The target is a bacterial cation transport regulator.

Target sequence: MPYASISELPDAVRDHVPKHAQEIYKEAFNSAWNEYADKDARRGDESREEAAHKVAWAAVKKQYRKGADGDWHAQSPSRKVRTAGRAP

Starting nanobody, numbered sequentially along its chain: QVQLQESGGGLVQAGGSLRLSCAKSGRGVIVIGMGWFRQAPGKEREFVAAISDSGGRTNYADSVKGRFTILRDKGMNTAYLQMNSLEPEDTAVYYCAAKARDMDTDPISYFWGQGTQVTVSS

Backbone model:
Amino acid sequence: MPYASISELPDAVRDHVPKHAQEIYKEAFNSAWNEYADKDARRGDESREEAAHKVAWAAVKKQYRKGADGDWHAQSPSRKVRTAGRAP
Amino acid sequence: QVQLQESGGGLVQAGGSLRLSCAKSGRGVIVIGMGWFRQAPGKEREFVAAISDSGGRTNYADSVKGRFTILRDKGMNTAYLQMNSLEPEDTAVYYCAAKARDMDTDPISYFWGQGTQVTVSS
């Protein structure tokens, strides 16, 4: 398992991404790393390392977005259902 | 913006050792690997060594295997190149490189240092 703990993650993730999102990154990276042991499971010219980091960061961005402060923050949990029906 | 600063180059006699350091600074990218390239006079820049961020996996050019070791310091964002049993053919400008993914976009880019001279005399 390439990352045993979130303390081993890249500094940009550790310094600018909340700890819950760091766990997402770590788990997604380790899972993708195992999946991509077979080169045929990868797309394009990406290395195993590159592909796993791409998957990990994409997993974080599903639930987190960059704020004006340059740090990453969780999206609201119920964003669509509660607000989208306000149109007359 | 990522910046890389090499240090530790210099003049050394054949059979000697040097240790290069590369310190990374800057924000906005996920560094996934660091490495060293070199360029001797009249030659193209060539790969020397690389280390991944995940698991610390290393890769070396055949010409340096067994003599050079790449290391990193997790807490300092620093890569090192320990160069032992140096030969005159190792004389080159050594460049640090970082492979990084921009946190806002997808493309991977290389970032380069300015280089440090290593001269091995007989």

All structures and binding effects here are inferred by computation, not observed in experiments.

## Mutant 1

Problem: In the binder's CDR2, Asp53 touches target Tyr3 and Pro10, while Ser54 contacts Tyr3, Phe29 and Glu49. What do Asp53His and Ser54Phe do?

Solution: Predicted binding is about the same, so the starting design remains the incumbent. Phe54 adds target Pro2 and Trp33, and His53 hydrogen-bonds to Glu49. However, the pose shifts and binder Ile30 and Ile32 lose contacts, perhaps cancelling the gains.

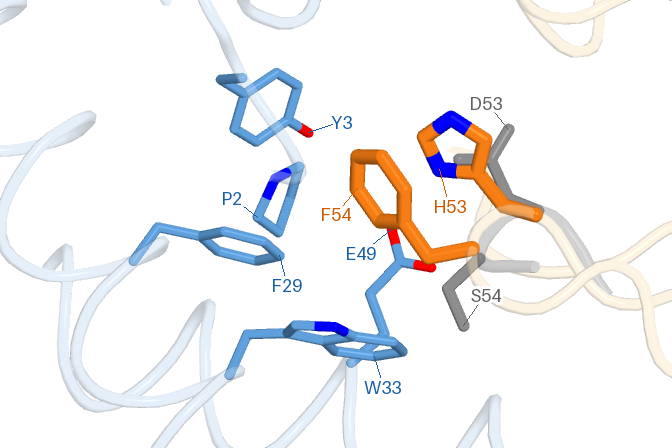
Ser54Phe and Asp53His near target Tyr3, Phe29 and Glu49, with old side chains gray, new ones orange and target residues blue. Dashes in these pictures mark polar contacts in a single prediction; only those that persist from model to model count as bonds in the text.

## Mutant 2

Problem: Binder Ser54 faces target Tyr3, Phe29 and Glu49. In CDR3, Arg101 touches target Lys54 and the Glu50 backbone, while Pro107 has no lasting contact. How do Ser54Tyr, Arg101Leu and Pro107Ser fare?

Solution: This mutant is expected to be a stronger binder and becomes the incumbent. Tyr54 also reaches target Met1, Pro2 and Trp33, and Leu101 lies against His53, Lys54 and Trp57. Burying more nonpolar surface probably helps, though no single mutation can be credited.

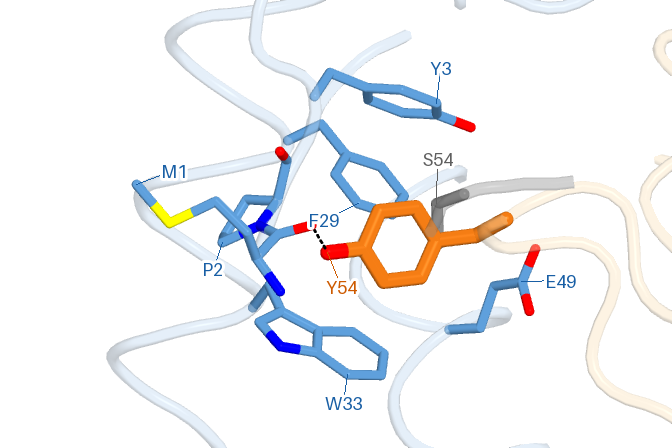
Ser54Tyr among target Met1, Pro2, Tyr3, Phe29 and Trp33.

## Mutant 3

Problem: Binder Ile32 (CDR1) rests on target Glu50 and His53, Ser52 (CDR2) grazes Glu49, and Ile108 (CDR3) meets Glu50 and Lys54. What follows from Ile32Tyr, Ser52Asp and Ile108Asn?

Solution: A weaker binder is expected. Tyr32 keeps the old contacts, but Asn108 loses target Lys54, and Asp52 puts a negative charge beside Glu49, where repulsion is likely.

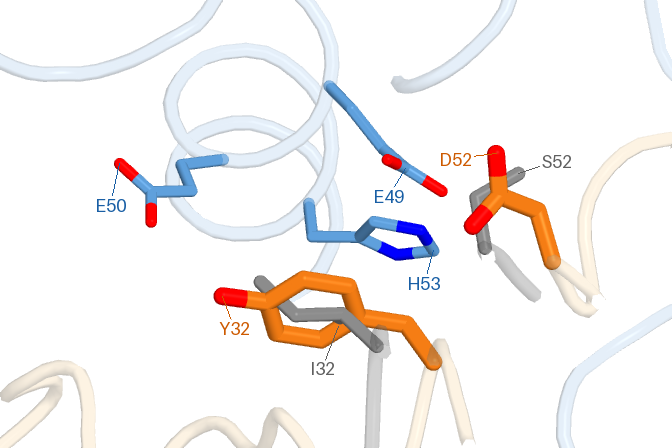
Ile32Tyr and Ser52Asp beside target Glu49, Glu50 and His53.

## Mutant 4

Problem: Binder Ile32 touches target Glu50 and His53, Tyr54 covers the patch around Phe29, and Arg57 (CDR2) forms a salt bridge with Glu49. What about Ile32Lys, Tyr54His and Arg57Gln?

Solution: The mutant is expected to be a much weaker binder. It has no reliable modelled pose, so contacts cannot reveal the cause.

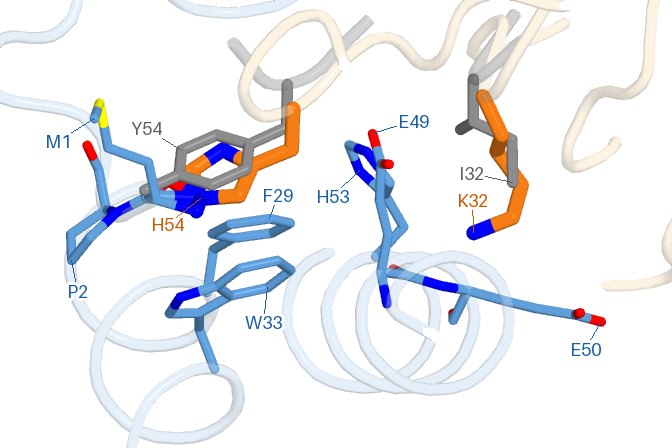
Tyr54His and Ile32Lys, with target Phe29, Trp33, Glu50 and His53.

## Mutant 5

Problem: Binder Ile32 and Leu101 both touch target His53, and Leu101 also meets Lys54 and Trp57. How do Ile32Leu and Leu101Phe affect binding?

Solution: Expect a far weaker binder. Leu32 keeps its partners, but Phe101 loses target His53, binder Ile30 loses Trp57, and Tyr54 loses Met1. The altered shapes may seat the binder less snugly against this helix.

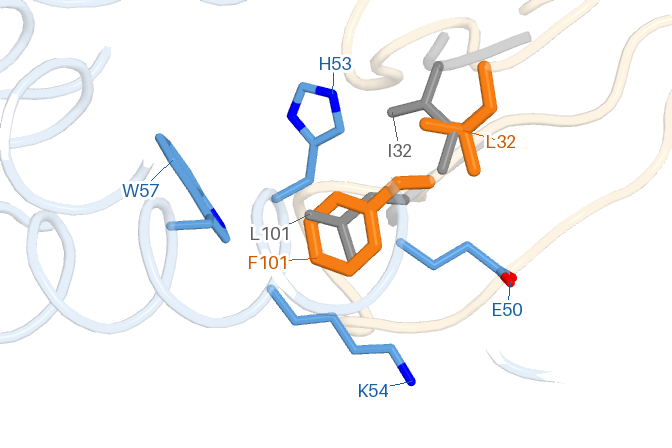
Leu101Phe and Ile32Leu against target Glu50, His53, Lys54 and Trp57.

## Mutant 6

Problem: Binder Met103 (CDR3) nestles among target Ala12, Trp57 and Trp72. What does Met103Phe do?

Solution: This single mutation is expected to make a much weaker binder. Phe103 keeps its backbone hydrogen bonds but loses target Trp72, and binder Asp104 loses a backbone bond to Lys61. A rigid ring probably cannot follow the pocket as flexible methionine does.

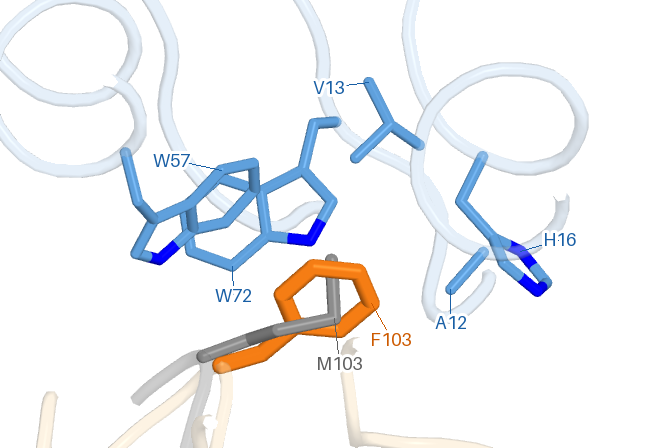
Met103Phe near target Ala12, Trp57 and Trp72.

## Mutant 7

Problem: Binder Ile30 (CDR1) contacts target Pro10, Val13, Tyr25 and Trp57, Ile32 meets Glu50 and His53, and Ser52 skims Glu49. What comes of Ile30Gly, Ile32Val and Ser52Asp?

Solution: A far weaker binder is expected, with no trustworthy pose. Removing nonpolar bulk and adding an acid near target Glu49 are both plausible causes.

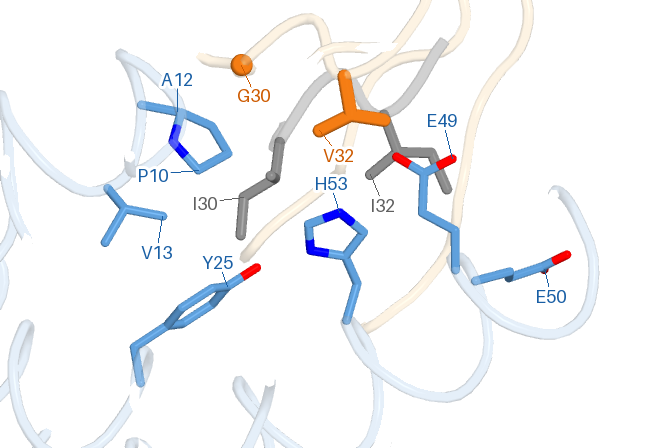
Ile30Gly and Ile32Val, with target Pro10, Val13, Tyr25 and His53.

## Mutant 8

Problem: In CDR3, Asp106 forms a salt bridge with target Lys61, and Ile108 leans on Glu50 and Lys54. How do Asp106Tyr and Ile108Tyr fare?

Solution: The pair is expected to give a weaker binder. Tyr106 spreads over target Trp57, Ala58 and Lys61, and Tyr108 hydrogen-bonds to the Glu50 backbone. These gains apparently fail to repay the lost salt bridge and binder Met103's lost backbone bond to Lys61.

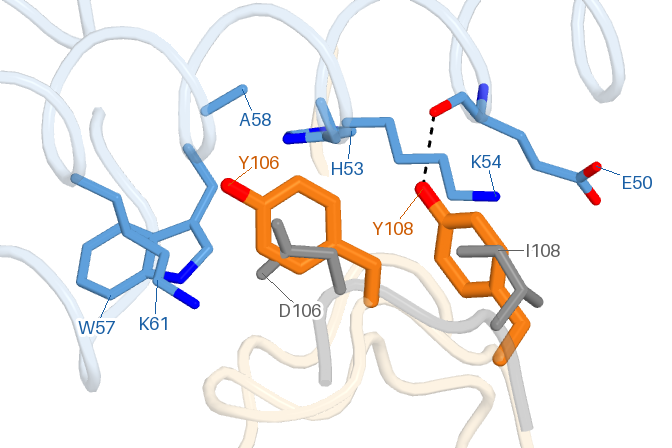
Asp106Tyr and Ile108Tyr along target Glu50, Lys54, Trp57 and Lys61.

## Mutant 9

Problem: Binder Arg27 (CDR1) lightly touches target His16 and the turn around Gly70, Ser52 grazes Glu49, and Tyr54 covers the Phe29 patch. What do Arg27Gln, Ser52Asn and Tyr54His do?

Solution: The mutant is expected to be a comparable binder, and the incumbent stays. Asn52 hydrogen-bonds to target Glu49, and His54 keeps most of tyrosine's contacts. This suggests that histidine alone did not sink mutant 4.

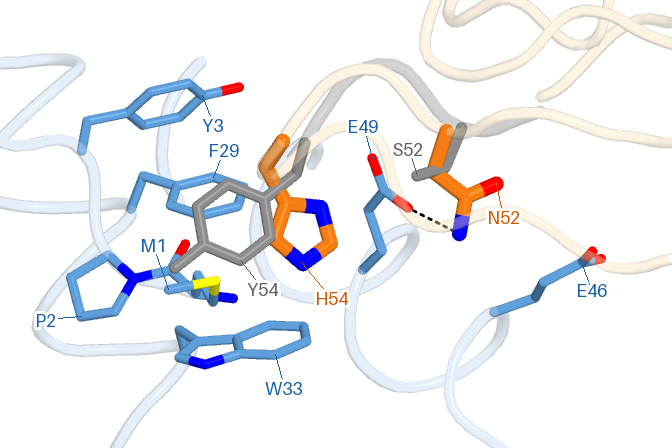
Tyr54His and Ser52Asn near target Tyr3, Phe29, Trp33 and Glu49.

## Mutant 10

Problem: Binder Tyr54 hydrogen-bonds to the backbone of target Met1, while neighboring Gly55 makes no lasting contact. What follows from Tyr54Phe and Gly55Arg?

Solution: A stronger binder is expected, and it becomes the incumbent. Phe54 keeps the aromatic packing, while Arg55 takes over the bond to target Met1 and touches Trp33. Dividing these jobs may help, as may the added positive charge near an acidic surface.

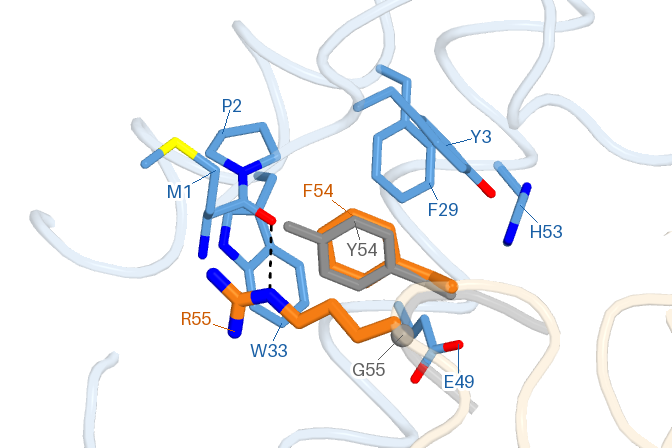
Tyr54Phe and Gly55Arg beside target Met1, Phe29 and Trp33.

## Mutant 11

Problem: Binder Gly33, in CDR1, has no persistent contact with the target. What does Gly33Ser do?

Solution: It is expected to yield a stronger binder and is carried forward. Ser33 makes no persistent contact either. Binder Asp106 gains packing against target Lys61, while Asp53 loses its hydrogen bond to Tyr3. These changes hardly explain the result; serine may steady the loop.

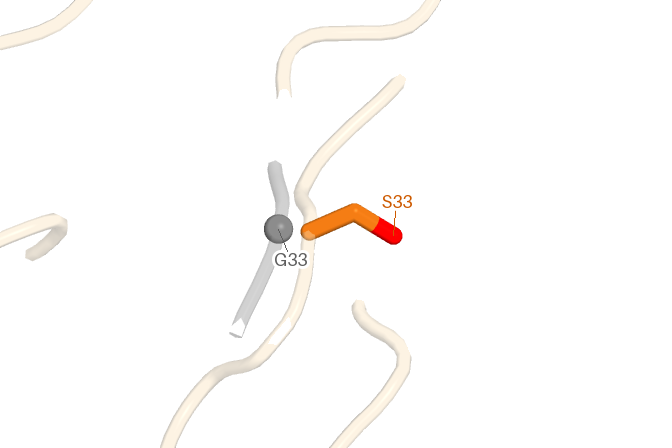
Gly33Ser, with no target residue close enough to draw.

## Mutant 12

Problem: Binder Arg27 now hydrogen-bonds to target His16 and Gly70 and pairs with Asp71, while Arg55 bonds to Met1. How do Arg27Tyr and Arg55Phe fare?

Solution: The result is expected to be a weaker binder. Tyr27 only brushes target His16, Phe55 rests on Met1 and Pro2, and binder Arg57 loses its salt bridge. The rings probably cannot replace the arginines' polar interactions.

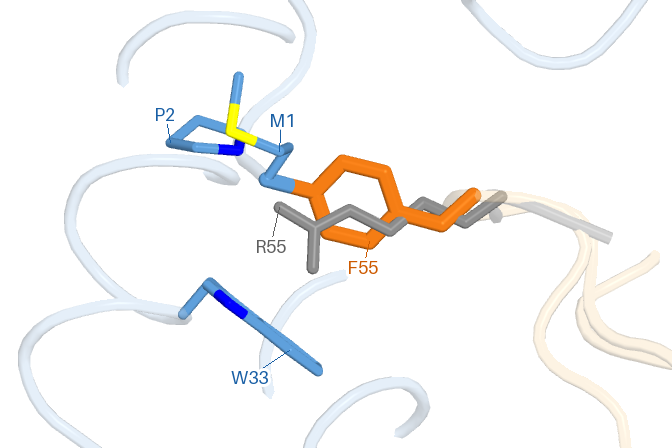
Arg55Phe near target Met1, Pro2 and Trp33.

## Mutant 13

Problem: Binder Lys99 (CDR3) forms salt bridges with target Glu46 and Glu50. What is the effect of Lys99Phe?

Solution: Expect a similar binder, so the incumbent stands. Phe99 lies against target Glu50, which binder Ile32 stops touching. The salt bridges may be worth little once the cost of shedding water is paid, or the ring's packing may compensate.

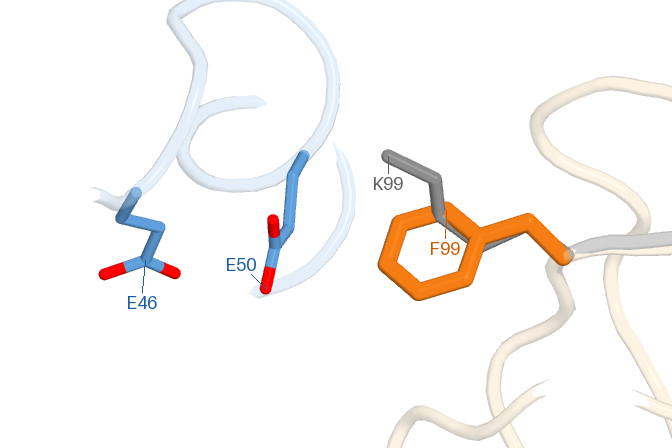
Lys99Phe beside target Glu46 and Glu50.

## Mutant 14

Problem: Binder Ile30 reaches target Pro10, Val13, Tyr25 and Trp57, and Ile108 meets Glu50 and Lys54. What do Ile30Val and Ile108Pro do?

Solution: Together they are expected to make a weaker binder. Val30 retains only target Pro10, and Pro108 scarcely reaches Glu50. Both side chains seem too short to preserve the packing.

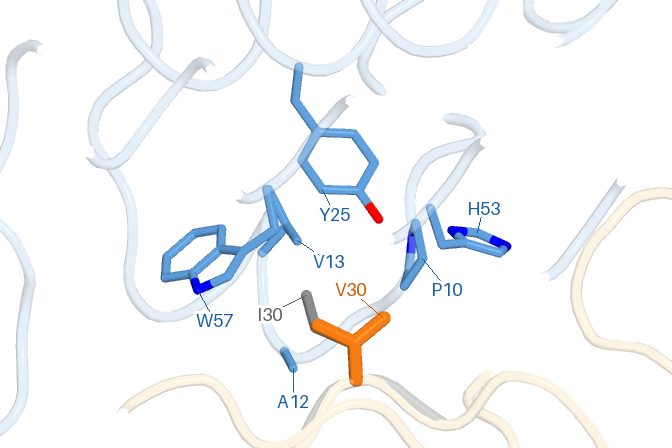
Ile30Val facing target Pro10, Val13, Tyr25 and Trp57.

## Mutant 15

Problem: Binder Leu101 sits on target Lys54 and Trp57, and Asp106 pairs with Lys61. What comes of Leu101Tyr and Asp106Gln?

Solution: A much weaker binder is expected. Tyr101 finds no new partners, and Gln106 replaces the salt bridge with a hydrogen bond. Binder Arg57 also loses its bridge to target Glu49, and Met103 its bond to Lys61. These polar losses may add up.

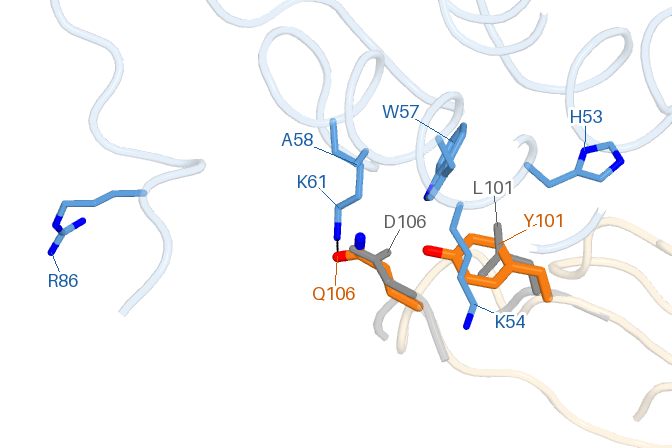
Asp106Gln and Leu101Tyr near target Lys54, Trp57 and Lys61.

## Mutant 16

Problem: Binder Asp53 touches target Pro10, Asp106 pairs with Lys61, and Tyr110 (CDR3) grazes Glu50. How do Asp53Tyr, Asp106Leu and Tyr110Gly fare?

Solution: This mutant is expected to be a weaker binder. Tyr53 adds backbone hydrogen bonds to target Glu8 and Leu9, Leu106 packs broadly, and Gly110 makes no lasting contact. As in mutant 15, the salt bridges to target Lys61 and Glu49 disappear, possibly outweighing the gains.

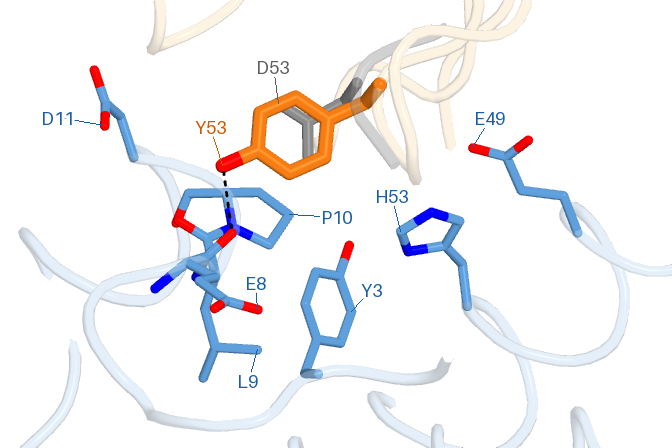
Asp53Tyr beside target Tyr3, Glu8, Leu9 and Pro10.

## Mutant 17

Problem: Binder Leu101 contacts target Lys54 and Trp57, while Ile108 contacts Glu50 and Lys54. What follows from Leu101Tyr and Ile108Met?

Solution: The expectation is a weaker binder. Tyr101 keeps leucine's partners, but Met108 loses target Lys54, and binder Ile32 loses Glu50. Compact, branched side chains may fit this helix better.

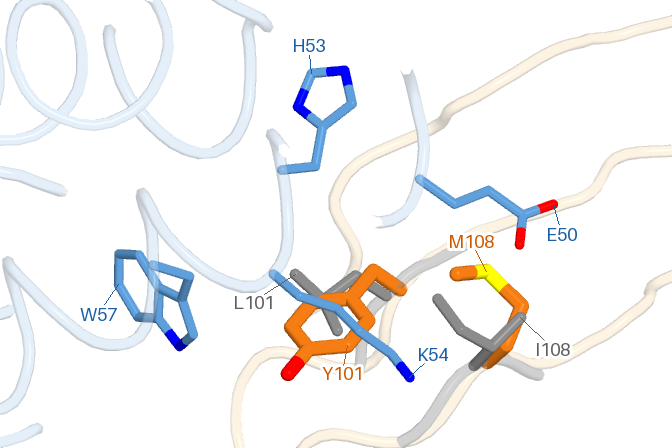
Leu101Tyr and Ile108Met against target Glu50, His53, Lys54 and Trp57.

## What the target wants

The best design is mutant 11, which carries Gly33Ser, Ser54Phe, Gly55Arg, Arg101Leu and Pro107Ser. It has a confidently modelled interface and is expected to be a much stronger binder than the starting nanobody.

Its sequence: QVQLQESGGGLVQAGGSLRLSCAKSGRGVIVISMGWFRQAPGKEREFVAAISDFRGRTNYADSVKGRFTILRDKGMNTAYLQMNSLEPEDTAVYYCAAKALDMDTDSISYFWGQGTQVTVSS

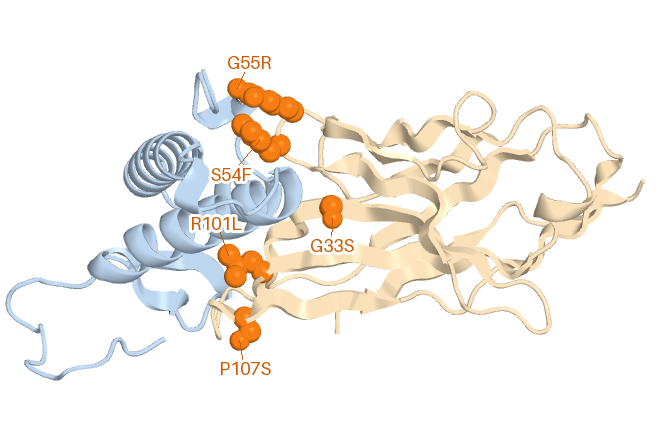
The whole complex, with the target pale blue, the binder pale orange and side chains that differ from the start as orange spheres.

The predictions favor closely fitting aliphatic side chains against the target's helices: binder Met103 between target Ala12, Trp57 and Trp72, Ile30 by Val13 and Tyr25, and Ile32, Leu101 and Ile108 along the stretch from Glu50 to Trp57. An aromatic ring suits binder position 54, facing target Tyr3, Phe29 and Trp33, and serine is preferred to glycine at 33.

Around this core, they favor binder Asp106 opposite target Lys61, and arginines at 27, 55 and 57 facing Asp71, the Met1 backbone and Glu49. Binder Lys99 appears replaceable.

They disfavor rings at binder positions 101 and 103, shorter side chains at 30, an acid at 52, and replacing Asp106 or Ile108. Of these warnings, only Met103Phe was tested alone; the others are inferred from combined mutations.